# A helical minibinder against an anti-sigma factor antagonist

A surface that mixes oily and charged groups poses a double problem: a binder must cover the nonpolar side chains without stranding the charges beside them. The site considered here, on an anti-sigma factor antagonist from *Amycolatopsis*, is such a surface. Every structure and every effect on binding described below is a computed prediction, not a measurement.

Target sequence: MENLRIRVEGSPAGKALILRVEGEVDALTLDRFARQLRQVLACAVAEGAVVLELQQVHFLSCAGAEVLAEAQRRFRELGVPVEVKASRAVLRALQVTGLSKLLSVPPVVA

Starting binder, 65 residues: SEEEIKGDIEAKLSYLEEVIERARRYRRRRLLRFVERKYREMKRLFAAGEYERVTEIFKKLRKYV

Predicted complex (target, then binder):
């Protein structure tokens, strides 16, 4: 069973795009995750900022961590402010892949 | 340092334990068999102090998990 939901919406203040991801990023869902991040990247300059709400991501594969880190690098290259709200699962995937420093995401204590 | 290497490996083993639990839950039989075999090999090598070999196994494994 595929357990990934992705929504993109404008912030209440109209100053950011919010990408909300819920569920699991694994081999079955990786392409959807990557494609949605690329789509948000394409729109991000016009919106001014991006918030990645990943608190409801219960599993992130190593490949998923690589996709996330690459997206954040590209946002930074474009000068788009990015806030990442990570779950414990996201932080663990970034740790085991050695990618946590690229995202500058602090540990989340639940 | 050796303590940092051990900590990194322990995190990798813990991550694989969740991959195994998920593979079992979602009945991903081929993935489960493959990862369980590699996980057990990594645990044996870790207990034997073969840290470089553990890291190399994970490096190849992470493309699938």
């Amino acid at each position: 069973m595929e357990n990934l939901r992705i929504r993109v919406e404008g912030s209440p203040a109209g100053k950011a795009l919010i990408l909300r991801v819920e569920g699991e990023v694994d081999a079955l869902t990786l392409d959807r995750f990557a494609r949605q991040l690329r789509q948000v990247l394409a729109c991000a300059v016009a919106e001014g900022a991006v918030v990645l709400e990943l608190q409801q991501v219960h599993f992130l594969s190593c490949a998923g961590a690589e996709v996330l880190a690459e997206a954040q690098r590209r946002f930074r290259e474009l000068g788009v402010p990015v806030e990442v709200k990570a779950s414990r699962a996201v932080l663990r995937a970034l740790q085991v892949t050695g990618l946590s420093k690229l995202l500058s995401v602090p540990p989340v204590v639940a | 340092s050796e303590e940092e290497i051990k900590g990194d490996i322990e995190a990798k083993l813990s991550y694989l334990e969740e991959v195994i639990e998920r593979a079992r839950r979602y009945r991903r039989r081929r993935l489960l068999r493959f990862v369980e075999r590699k996980y057990r090999e990594m645990k044996r090598l870790f207990a034997a102090g073969e840290y470089e070999r553990v890291t190399e196994i994970f490096k190849k494994l992470r493309k699938y998990v």

The target presents Phe59, Cys62 and Val96, bordered by acidic Glu24, Asp26 and Glu66, basic Arg92, and polar Gln95 and Thr97. The binder meets them with its first and third helices. Each step mutates the best design so far and is compared with it.

## Phe59 and the acidic borders

The first step combines Val19Leu/Arg62Gln. The binder's Val19, in helix 1, rests on the target's Phe59, while Arg62, in helix 3, lies against Cys62 and Thr97 and forms a salt bridge with Glu66. The pair is predicted to weaken binding. Leu19 has no lasting contact, and Gln62 keeps only Cys62. A neutral amide cannot replace the salt bridge, but either mutation could be responsible.

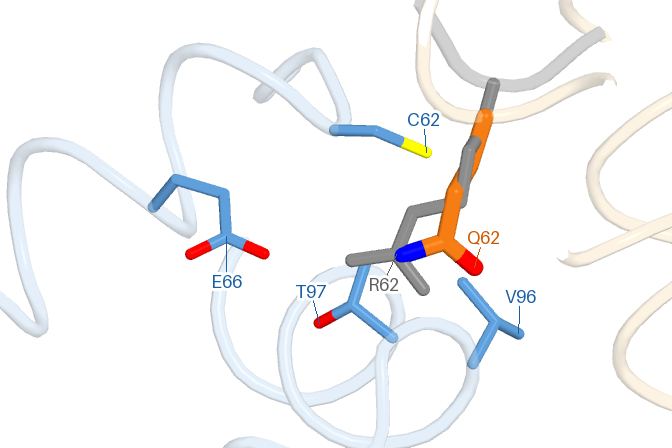
Arg62Gln near the target's Cys62, Glu66, Val96 and Thr97, with the old side chain gray, the new one orange and target residues blue. In every panel, a dashed line is a polar contact in that particular model; the text goes by what most predictions agree on, which may be fewer bonds.

Arg22Met changes a helix 1 residue that lies against the target's Glu24 and Phe59 and pairs its charge with Glu24 and Asp26. This variant is far less likely to bind, by the model, which finds no reliable placement for it. Methionine is long and flexible but uncharged, so the acidic loop probably needs a positive partner.

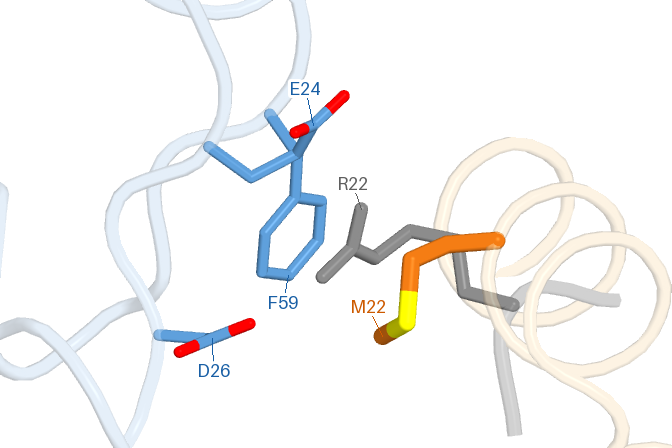
Arg22Met beside the target's Glu24, Asp26 and Phe59.

## The binder loop after helix 1

Arg28Met alters a loop residue that makes no persistent contact with the target. It comes out far behind in the prediction, and the complex has no dependable arrangement. Direct contacts do not explain this.

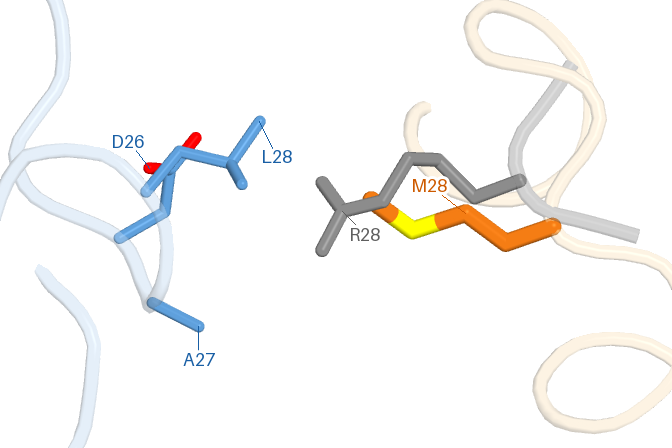
Arg28Met with the target's Asp26, Ala27 and Leu28.

Arg28His replaces the same arginine with a polar ring. Predicted affinity is lower, and histidine likewise stays clear of the target. Arginine may support the loop's shape or attract the acidic surface from a distance, but both ideas are conjecture. The starting design remains the best so far.

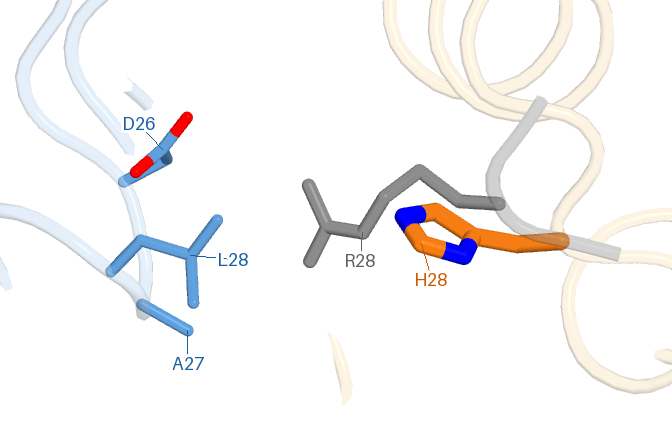
Arg28His with the target's Asp26, Ala27 and Leu28.

## Helix 1 across the nonpolar patch

Tyr15His acts at the middle of the interface, where the binder's tyrosine touches Phe59, Cys62, Arg92 and Val96 and hydrogen-bonds to the backbone of Cys62. The mutation is predicted to strengthen binding and is carried forward. His15 keeps Phe59, Arg92 and Val96 but gives up Cys62. Elsewhere, the binder's Asp8 gains a hydrogen bond to Gln95, while Glu18 stops resting on Arg92 and Arg22 on Glu24. The smaller ring may let the helix settle more comfortably.

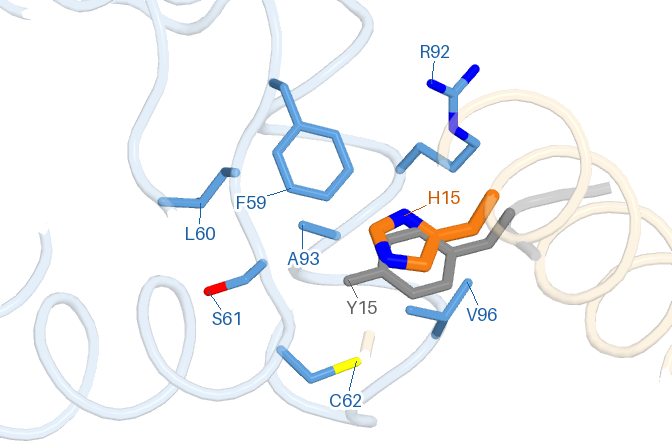
Tyr15His among the target's Phe59, Cys62, Arg92 and Val96.

Val19Leu, now alone, lengthens the binder side chain that sits on Phe59. The result is far inferior by the score. Leucine still touches Phe59, but the binder's Arg22 loses its salt bridge to Asp26 and instead lies against Glu24 and His58, hydrogen-bonding to the latter's backbone. The extra bulk seems to disturb the neighboring charge pairing.

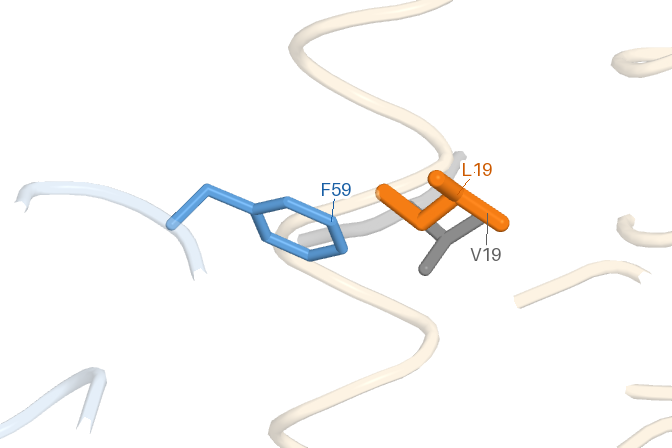
Val19Leu against the target's Phe59.

Ser14Glu puts an acid where the binder's serine only grazes the target's Arg92. It comes out ahead in the prediction and joins His15 in the best design so far. Glu14 lies against Arg92. Its greater reach and opposite charge plausibly suit this basic edge, although no salt bridge appears.

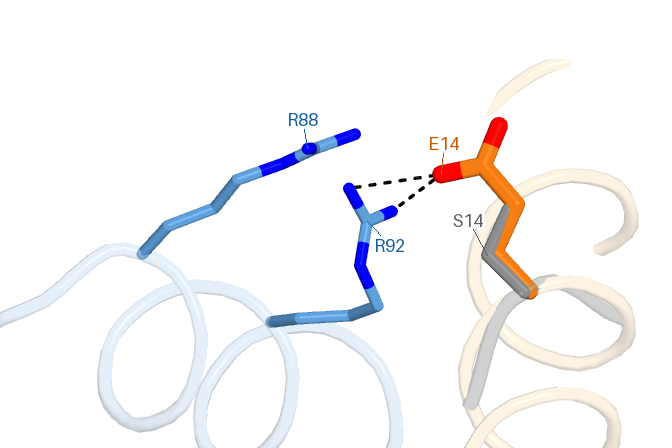
Ser14Glu near the target's Arg88 and Arg92.

Arg22Lys/Lys59Arg exchanges basic residues on the binder. Arg22 pairs with Glu24 and Asp26 and touches Phe59, whereas Lys59, in helix 3, has no regular partner. Predicted affinity is essentially unchanged, and the pair is not kept. Lys22 preserves the salt bridges and the Phe59 contact and also rests on Glu24, while Arg59 stays unengaged. Considering the methionine result, position 22 appears to need positive charge more than arginine in particular.

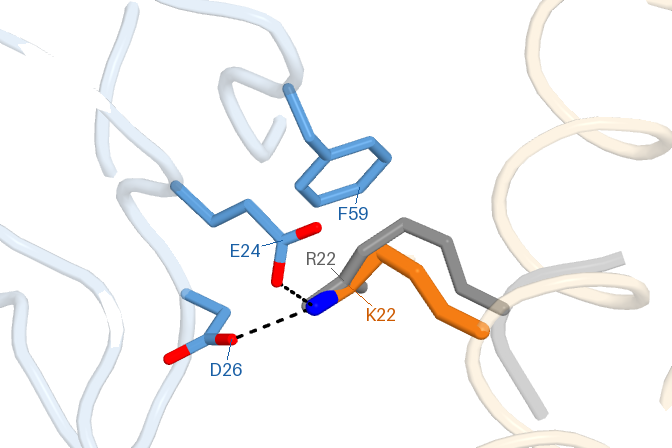
Arg22Lys beside the target's Glu24, Asp26 and Phe59.

Asp8Leu replaces the helix 1 residue that hydrogen-bonds to the target's Gln95. The variant is less likely to bind, by the model. Leucine merely brushes Gln95, and although Arg22 now also rests on Asp26, the lost hydrogen bond is the likely cost.

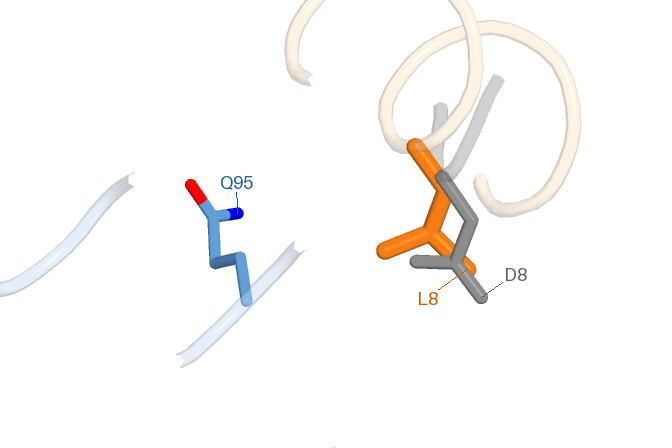
Asp8Leu next to the target's Gln95.

Val19Ala shortens the binder's valine on Phe59. It is predicted to weaken binding. Alanine still reaches the ring, and Arg22 gains contact with Glu24, but a methyl group offers little nonpolar surface. With leucine also disfavored, valine's intermediate size seems to fit the space.

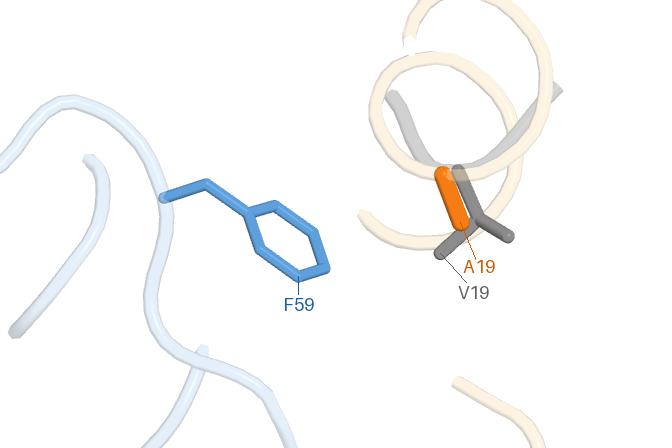
Val19Ala against the target's Phe59.

## Helix 3 over Cys62 and Val96

Phe58Met/Arg62Lys changes neighbors on one face of helix 3. Phe58 covers the target's Cys62 and Val96, and Arg62 touches Cys62 and Thr97 while pairing with Glu66. Predicted affinity is much lower. Met58 only skims the ring's former partners, and Lys62 retains just Cys62, so keeping the charge does not preserve the salt bridge. Nonpolar and polar contacts erode together, and their effects cannot be separated.

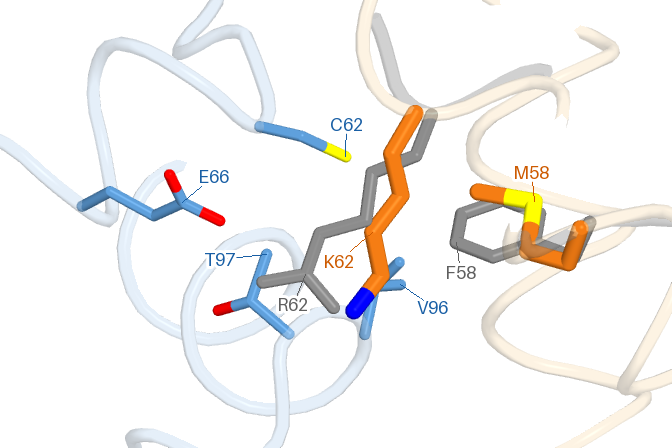
Phe58Met/Arg62Lys facing the target's Cys62, Glu66, Val96 and Thr97.

Phe58Tyr adds a hydroxyl to the binder ring that covers Cys62 and Val96. It falls far behind in the prediction. Tyr58 holds Val96 but loses Cys62, and a new hydrogen bond from the binder's Tyr26 to the target's Asn3 does not compensate. The spot probably accommodates a plain nonpolar ring better than one with a polar tip.

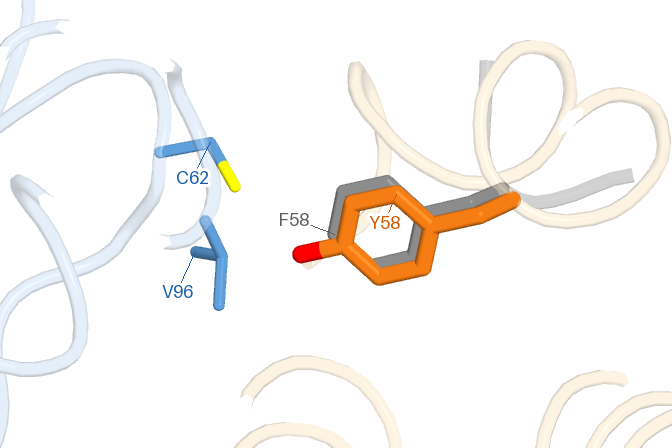
Phe58Tyr over the target's Cys62 and Val96.

## Polar partners around the rim

Glu18Ala/Arg22Lys alters successive turns of helix 1. At this stage Glu18 touches Phe59 and forms a salt bridge with Arg92, while Arg22 touches Phe59 and pairs with Glu24 and Asp26. The combination is superior by the score, and both mutations are carried forward. Ala18 keeps Phe59 without the salt bridge, and Lys22 keeps arginine's partners while also resting on Glu24. Alanine favors helices and may sit more easily than a charge beside Phe59. The earlier neutral result with Lys22 hints that Ala18 matters, but neither mutation is tested alone.

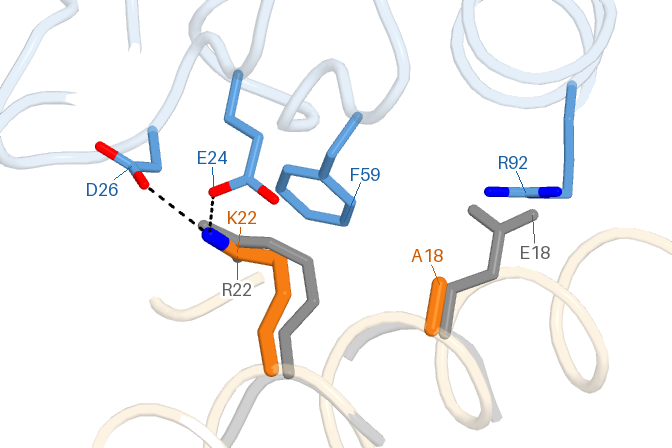
Glu18Ala/Arg22Lys with the target's Glu24, Asp26, Phe59 and Arg92.

Asp8Asn removes the charge from the binder's hydrogen-bonding partner for Gln95. The prediction is about level, and Asp8 stays. Asparagine maintains the bond, which leucine could not, suggesting that hydrogen bonding matters here more than charge.

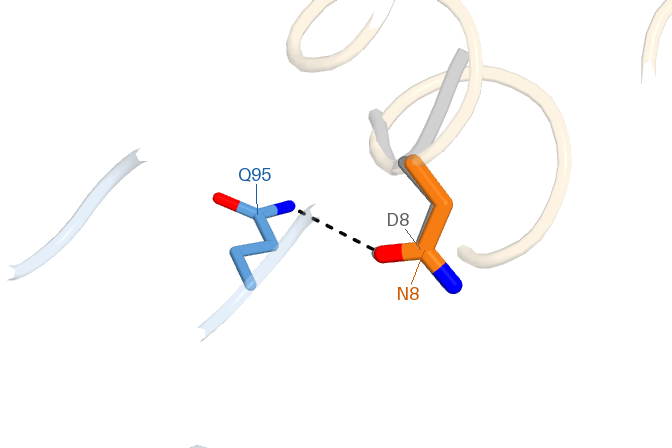
Asp8Asn next to the target's Gln95.

Ala11Glu/Phe58Ile changes the helix 1 alanine that rests on Gln95 and the helix 3 ring on Cys62 and Val96. The design is much less likely to bind, by the model, and has no trustworthy bound position. Losing the ring would fit the other results at position 58, but glutamate could also crowd Gln95.

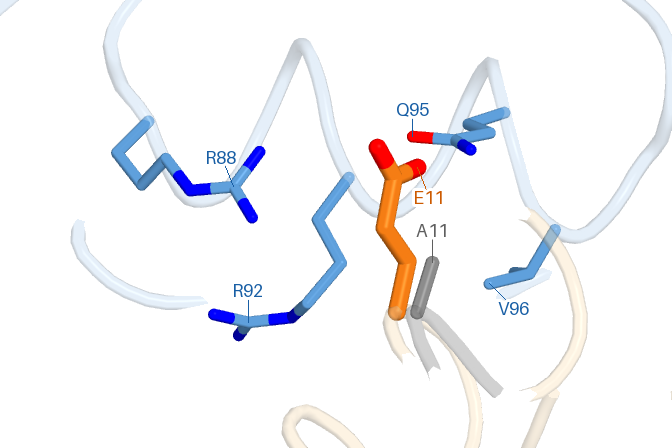
Ala11Glu, with the variant laid onto the earlier design's pose, near the target's Arg88, Arg92, Gln95 and Val96.

Arg62Tyr replaces the binder arginine that touches Cys62 and Thr97 and pairs with Glu66. Predicted binding is about the same, so arginine is retained. Tyrosine lies against Cys62, Glu66 and Thr97 and hydrogen-bonds to Glu66. Reach and a polar tip appear sufficient without a charge, and the glutamine and lysine variants both failed to engage Glu66 and Thr97.

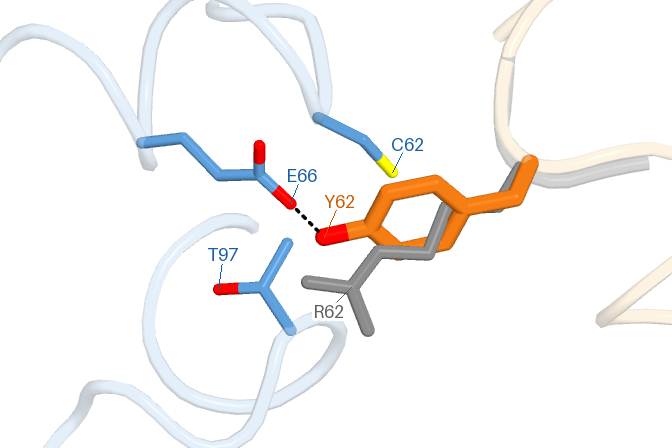
Arg62Tyr with the target's Cys62, Glu66 and Thr97.

## The assembled interface

The best design overall carries Ser14Glu/Tyr15His/Glu18Ala/Arg22Lys. It comes out far ahead of the start in the prediction, with a confidently modelled interface. Here the binder's Arg25 also forms a salt bridge with Glu24, while Glu14 is no longer among the steady contacts.

Final sequence: SEEEIKGDIEAKLEHLEAVIEKARRYRRRRLLRFVERKYREMKRLFAAGEYERVTEIFKKLRKYV

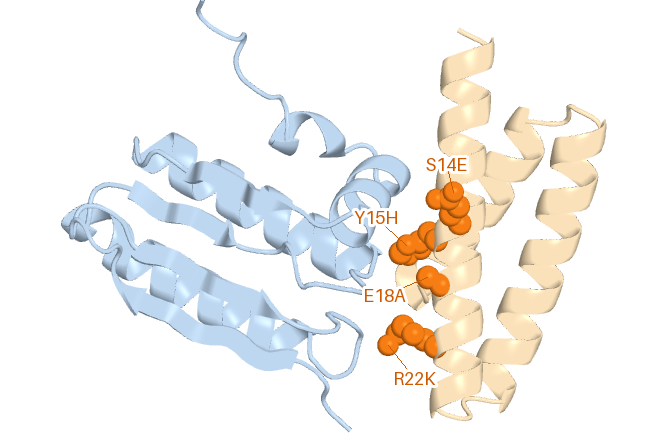
The final complex, with the target pale blue, the binder pale orange and side chains that differ from the start as orange spheres.

## What the target asks of a binder

The predictions favor closely fitted cover for the nonpolar patch: phenylalanine at binder position 58 over Cys62 and Val96, histidine rather than tyrosine at 15, and valine at 19 on Phe59. Ala11 on Gln95, Lys12 on Val96 and Ala18 on Phe59 complete this face.

Around the rim, they favor a positive residue at 22 for Glu24 and Asp26, supported at Glu24 by Arg25 and Tyr26. Position 8 calls for a hydrogen-bonding partner for Gln95, position 14 for glutamate near Arg92, and position 62 for arginine or tyrosine reaching Glu66 and Thr97.

They disfavor enlarging or shrinking Val19, adding a hydroxyl to Phe58, placing nonpolar residues at 8 or 22, and replacing Arg28, even though it makes no lasting contact with the target.